# Changing a minibinder against TsaE

The starting design is a 71-residue minibinder with three helices, and modelling finds no reliable way for it to sit on its target. That target is the tRNA threonylcarbamoyladenosine biosynthesis protein TsaE from a Deltaproteobacteria bacterium, possibly just one domain of it. Nothing here is measured; every structure and outcome is a prediction.

Target sequence: MWLNTCLLPSKGLVYMCEFILKDHIETLRLGEQFSSLLSGGEIVGLCGELGSGKTTFVKGVMNGLAYEGYVKSPTFTIVNSYKTKTLLVHHFDLYRLSSFEELNLMGFENYPGSDSVILIEWFDRFDELTRLNHIRVDFEYLDENTRRIHFSTNSPEYNDIIKKIQRLK

Starting binder: QRVTREELIELAEEILKETEDEKDKRVIRYALAFLKQNPGISLSDKQKKYYYKFVKKQKIKNKEEREKKNQ

Predicted starting complex, target first:
Amino acid sequence: MWLNTCLLPSKGLVYMCEFILKDHIETLRLGEQFSSLLSGGEIVGLCGELGSGKTTFVKGVMNGLAYEGYVKSPTFTIVNSYKTKTLLVHHFDLYRLSSFEELNLMGFENYPGSDSVILIEWFDRFDELTRLNHIRVDFEYLDENTRRIHFSTNSPEYNDIIKKIQRLK
Amino acid sequence: QRVTREELIELAEEILKETEDEKDKRVIRYALAFLKQNPGISLSDKQKKYYYKFVKKQKIKNKEEREKKNQ
């Protein structure tokens, strides 16, 4: 487990949390546990290579929100929206977009809301998005079965969520 | 400036028919997908202006491309 050393000066408190996960099932479980911390209004950026576990994590989140339908990355539609018992979830995949303007034309401005959570695969493709207040989840392929998943935020409003994620260990 | 969602759809469909560039067509189809699939979401004045400017920009681009072919 990664222990966050917040020694960086001048910045607001940057809370970070890291998990080393041995398989697909652990990634699903982490997503499920993470979902218990969501209350609406969050933007969650998912960053990592193809096959690193981003969509598996989203499936875990949806499981935790008691969604019983089929979940897959919205490669062609760019966004899939899921109505769960408690929250509206908007799942974006930015891989095929060429510019932030295209995302705007998809109506992204209308998706954030107090009763919704936005999950964005390939979040770091557009700098404009990374400037929004968000929770960032970085997925790293360590070997055939092992993944490193790192949670961070650019906003003090999400520090409490990151602290609670640390307690999931 | 007082354009409606329905008028934006009509304008975007018209310009899609006139557009030859496949990348430009793809972008127009993204806008149409949002406008058509979310009838219950109220568009802000800022969004209406944004979509209207997008259609006007594309219409100008199409006209310039046709004029270059005539030169």

Each variant changes the current lead, initially the starting design, and is compared with it.

## A31E and F54M

The binder's A31, in helix 2, and F54, in helix 3, have no established partners. How does replacing them with glutamate and methionine affect binding?

Predicted binding strength decreases. The variant also lacks a dependable pose, so contacts cannot explain the drop.

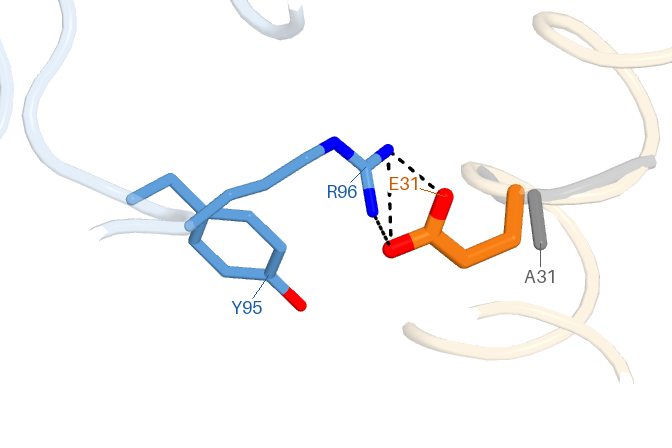
A31E near target Y95 and R96, with the old binder laid onto the new pose, the old side chain gray, the new one orange and target residues blue. The close-ups each come from a single predicted structure, whose polar contacts are dashed; a bond that most other predictions lack is treated as absent in the text.

## R26G, L43F and Y50W

These changes strip a side chain from helix 2 and enlarge one each in a loop and helix 3, all without known contacts. Is the variant predicted to bind more strongly?

No, it appears to bind more weakly. Its placement stays uncertain, and both additions of aromatic bulk are discarded along with the glycine.

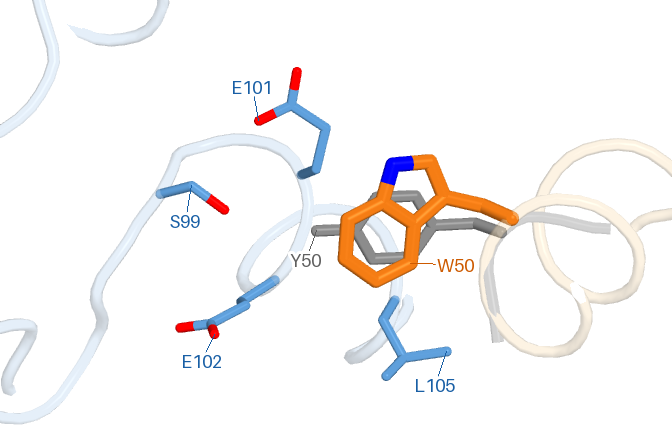
Y50W near target S99, E101, E102 and L105, with the old binder laid onto the new pose.

## Y30D, Q47K and Y50R

Three neutral binder residues with no assigned partners become charged, one in helix 2 and two in helix 3. Would binding suffer?

Yes, it is expected to suffer. No clear pose emerges. Losing two rings may remove useful packing surface, but no contacts confirm this.

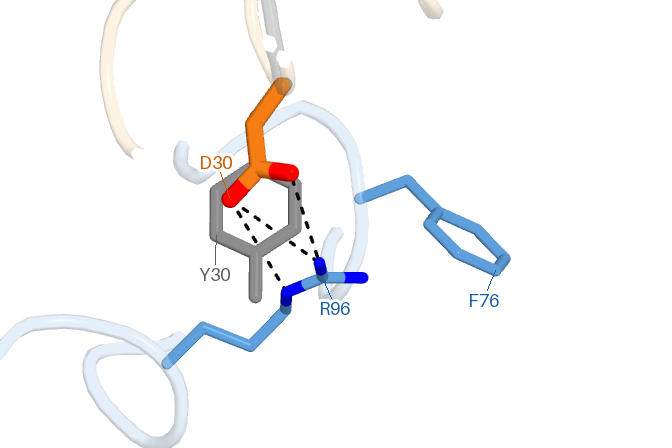
Y30D near target F76 and R96, with the old binder laid onto the new pose.

## Y30D and Y50R

If we make the same two tyrosine replacements but leave the binder's Q47 alone, does it hold on any differently from the current lead?

Yes, its predicted hold weakens, again without a settled pose. This pair is therefore unfavorable even without Q47K.

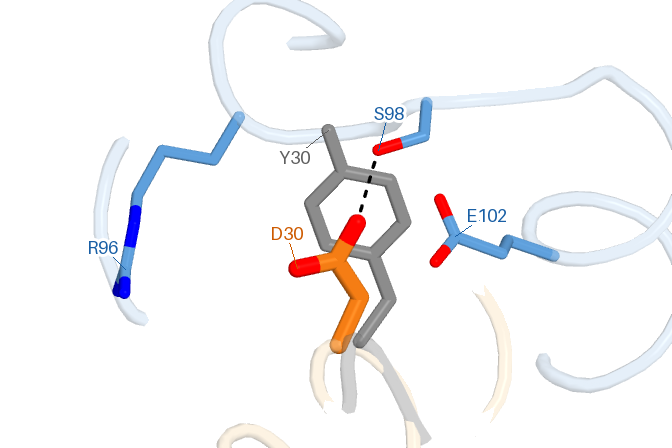
Y30D near target R96, S98 and E102, with the old binder laid onto the new pose.

## Y30D, S42P and K56E

Here Y30D comes with a loop proline and a charge reversal in helix 3, none at a known contact. Does the binder stick better?

No, modelled binding gets worse, and the pose remains unresolved. Y30D recurs in losing variants, but always in company, so its own effect is unknown.

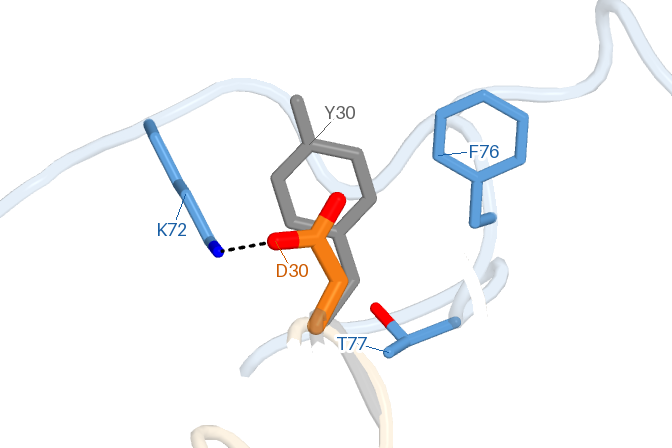
Y30D near target K72, F76 and T77, with the old binder laid onto the new pose.

## L43F, Q47N and Y51F

The binder's loop gains a ring, while helix 3 has an amide side chain shortened and a hydroxyl removed. None has an identifiable partner. What is the impact?

Computed binding strength falls. With neither design reliably placed, the structural cause is unclear.

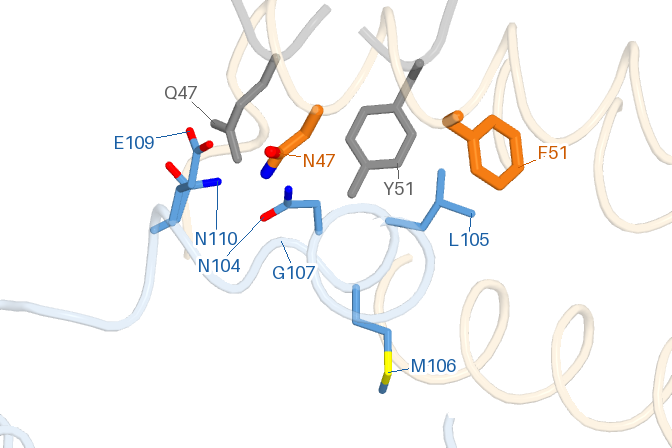
Q47N and Y51F near target N104, L105, M106, G107, E109 and N110.

## V27W and F54L

Helix 2 gains a large ring and helix 3 loses one, at sites with no defined contacts. Is stronger binding predicted?

No, binding appears weaker, and there is still no trustworthy pose to explain it. The starting design remains the current lead.

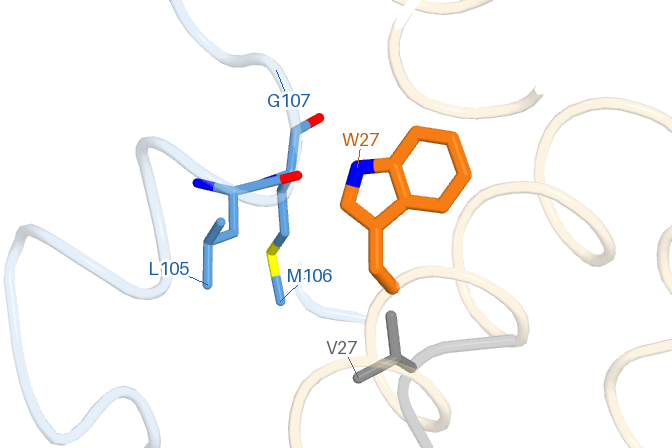
V27W near target L105, M106 and G107, with the old binder laid onto the new pose.

## Y50F and F54Y

The binder's Y50 and F54, both without established contacts, lie one turn apart in helix 3. If they traded side chains, effectively moving a hydroxyl, would binding suffer?

No, predicted binding improves greatly, and this variant becomes the current lead. A definite pose appears, with F50 resting against the target's E101, N104 and L105, and Y54 also meeting L105.

A plain phenyl ring may suit position 50 because burying a hydroxyl is costly unless it finds a partner. The changes come together, however, so neither earns the credit alone.

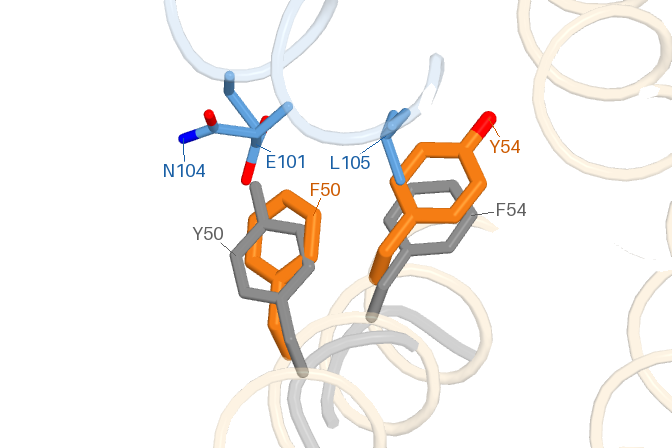
Y50F and F54Y near target E101, N104 and L105.

## Q47N and Y51L

In helix 3, the binder's Q47 hydrogen-bonds to the target's E109 and N110 and leans on E109. Its Y51 lies against target L105 and hydrogen-bonds to that residue's backbone. With asparagine and leucine swapped in, does the hold differ?

Yes, the modelled hold is far weaker, and the pose becomes uncertain. Asparagine may be too short to reach the same partners, and leucine's side chain cannot hydrogen-bond.

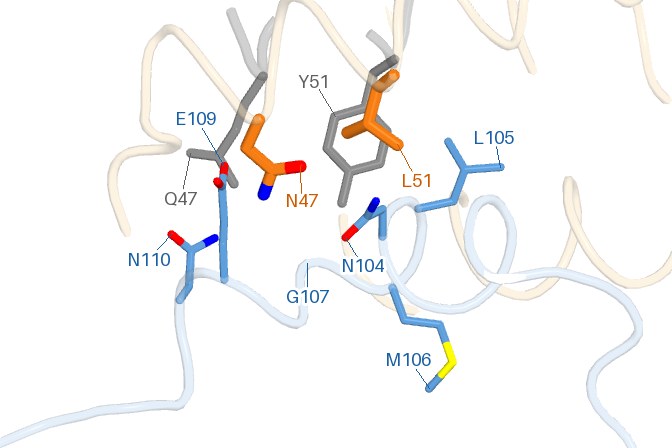
Q47N and Y51L near target N104, L105, M106, G107, E109 and N110.

## K23L, R26I and Q47R

In helix 2, the binder's K23 hydrogen-bonds to target S98, and R26 sits near the similarly positive target R96. Its Q47 bonds to target E109 and N110. Do these replacements make it stick better?

No, expected binding is much worse, with no reliable pose. Removing the charge repulsion looks sensible, but disturbing the hydrogen bonds at positions 23 and 47 may outweigh any benefit.

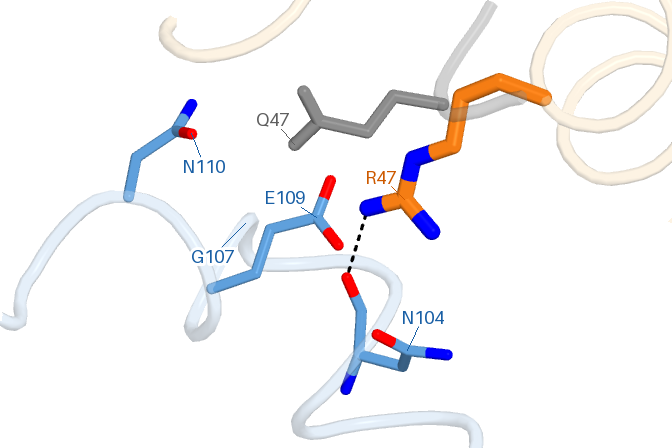
Q47R near target N104, G107, E109 and N110.

## A31S, L43F and K57R

The binder's A31 nestles against target L105, its loop residue L43 has no lasting contact, and K57 in helix 3 forms a salt bridge with target E101. What do these changes do to binding?

Predicted strength drops sharply, and the pose is no longer dependable. Serine puts a polar group beside a leucine, which may be costly, though the other changes could also be responsible.

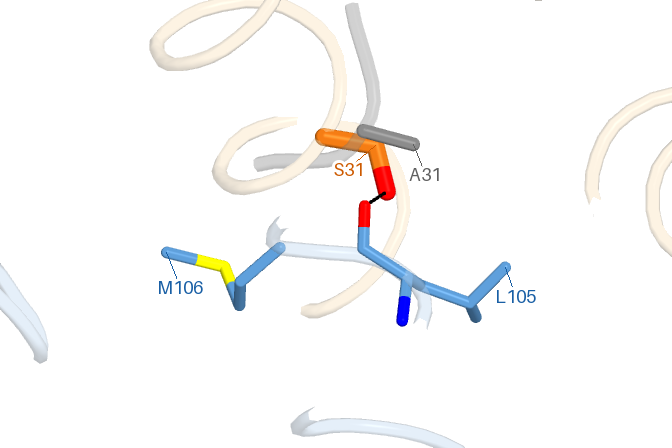
A31S near target L105 and M106.

## V27A, F34H and Q47D

In helix 2, the binder's V27 touches target E102, and F34 covers target M106, G107, N110 and Y111. Its Q47 bonds to target E109 and N110. Is this variant predicted to bind more strongly?

No, it appears far weaker and has no clear placement. Alanine and histidine offer less nonpolar surface, while aspartate would bring a negative charge toward target E109. Any of these could contribute.

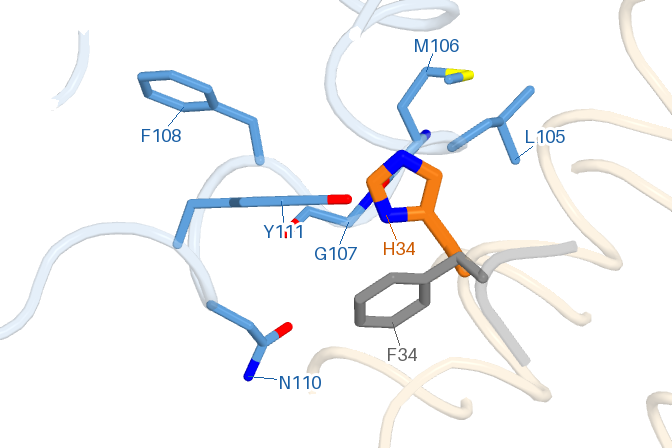
F34H near target L105, M106, G107, F108, N110 and Y111, with the variant laid onto the earlier design's pose.

## K23H, R26W and Y30L

Along helix 2, the binder's K23 bonds to target S98, R26 lies near target R96, and Y30 rests on target I78 and M106. Would binding suffer if all three were replaced?

No, it is predicted to improve greatly, making this the current lead. H23 keeps the bond to S98 and both bonds to and presses against target E102. W26 hydrogen-bonds to the backbone of target F76 and fits against F76, I78, R96 and L97. L30 keeps the old contacts and adds target T77.

The gain comes despite the binder's Q47 losing its bond to target E109. Trading charge repulsion for a broad ring with a hydrogen-bond donor plausibly helps, but no variant isolates R26W.

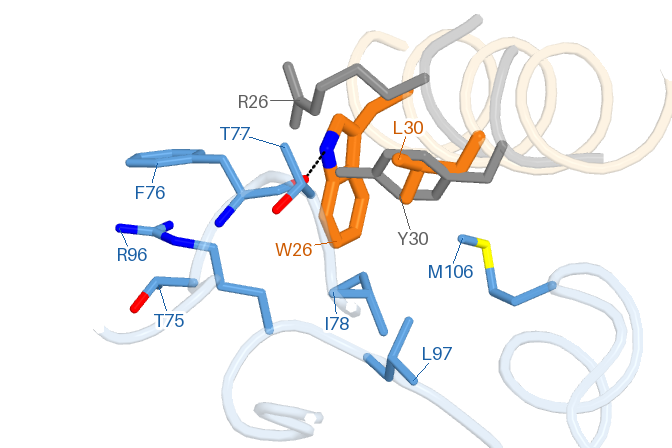
Y30L and R26W near target T75, F76, T77, I78, R96, L97 and M106.

## L30K, I41R and F50V

The binder's L30 touches target T77, I78 and M106, its loop residue I41 touches target N110, and F50 meets target E101, N104 and L105. With two positive charges and a smaller side chain swapped in, does it hold on differently?

Yes, its computed hold is much weaker. K30 bonds to the backbone of target F76 and retains M106 but loses T77 and I78. R41 finds no lasting partner, and V50 only grazes N104 and L105.

The binder's K46 gains a salt bridge with target E109, yet the new polar contacts apparently cannot repay the lost packing.

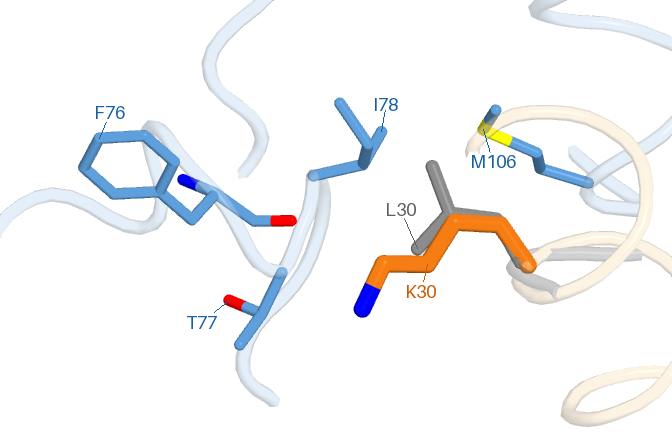
L30K near target F76, T77, I78 and M106.

## H23Y, L43Q and Y54M

The binder's H23 bonds to target S98 and E102, L43 just brushes target N110, and Y54 rests on target L105. Does this variant stick better?

No, predicted binding is far worse, and the pose becomes unreliable. Tyrosine may be too long to reproduce histidine's bonds, and methionine lacks a flat ring to lay against the leucine. The individual effects remain unknown.

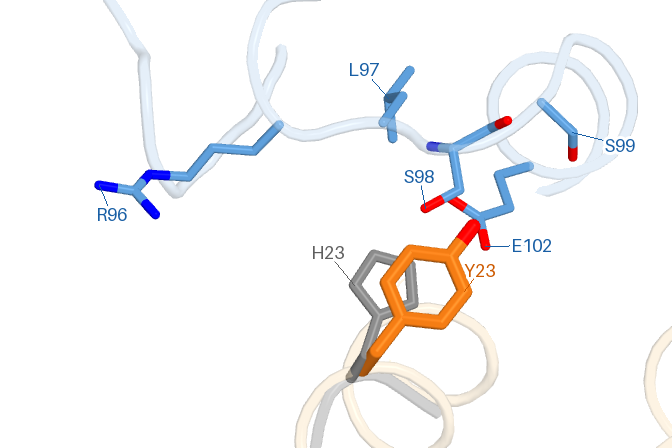
H23Y near target R96, L97, S98, S99 and E102, with the variant laid onto the earlier design's pose.

## A12F, D21N and K53N

The binder's A12 in helix 1, D21 in a loop and K53 in helix 3 make no consistent target contact. What is the impact of changing them?

Predicted binding strength increases, and all three changes are kept. F12 reaches target L105, and the binder's Y54 now also touches target E101, while neither asparagine finds a steady partner. Extra nonpolar cover for L105 is a likely reason, although the asparagines could help indirectly.

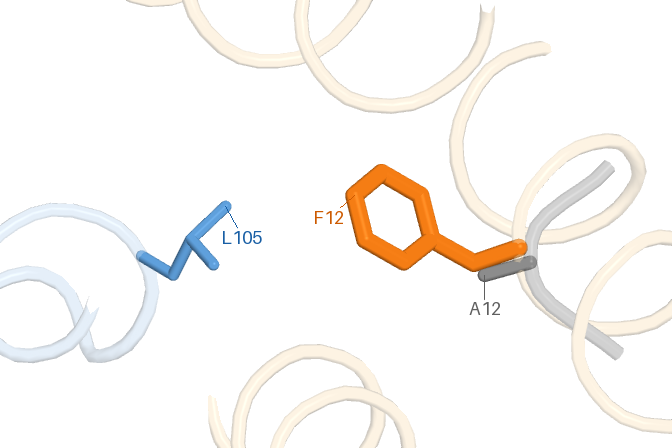
A12F near target L105.

## What this target wants from a binder

The best design carries A12F, D21N, K23H, R26W, Y30L, Y50F, K53N and F54Y. It has a confidently modelled interface and is predicted to bind far better than the start.

Final binder: QRVTREELIELFEEILKETENEHDKWVIRLALAFLKQNPGISLSDKQKKFYYNYVKKQKIKNKEEREKKNQ

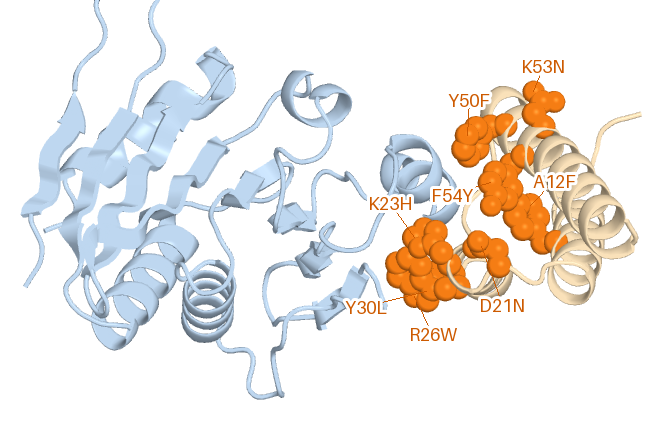
The whole final complex, with the target pale blue, the binder pale orange and side chains that differ from the start as orange spheres.

The predictions favor surrounding the target's L105 with the binder's small A31 and aromatic F12, F50, Y51 and Y54. Beside that cluster, the binder's nonpolar L30 and F34 cover target M106, V27 meets target E102, and I41 meets target N110. At position 26, they favor tryptophan, which spans target F76, I78, R96 and L97.

They also favor polar groups with the right reach. The binder's H23 bonds to target S98 and E102, Q47 to N110, W26 and Y51 to the target backbone, and K57 pairs with E101.

They disfavor variants that put charges at binder positions 30, 31, 41 or 50, replace Q47, or remove the rings at 50, 51 or 54. Because every change is tested alongside others, these preferences are better supported for combinations than for any single residue.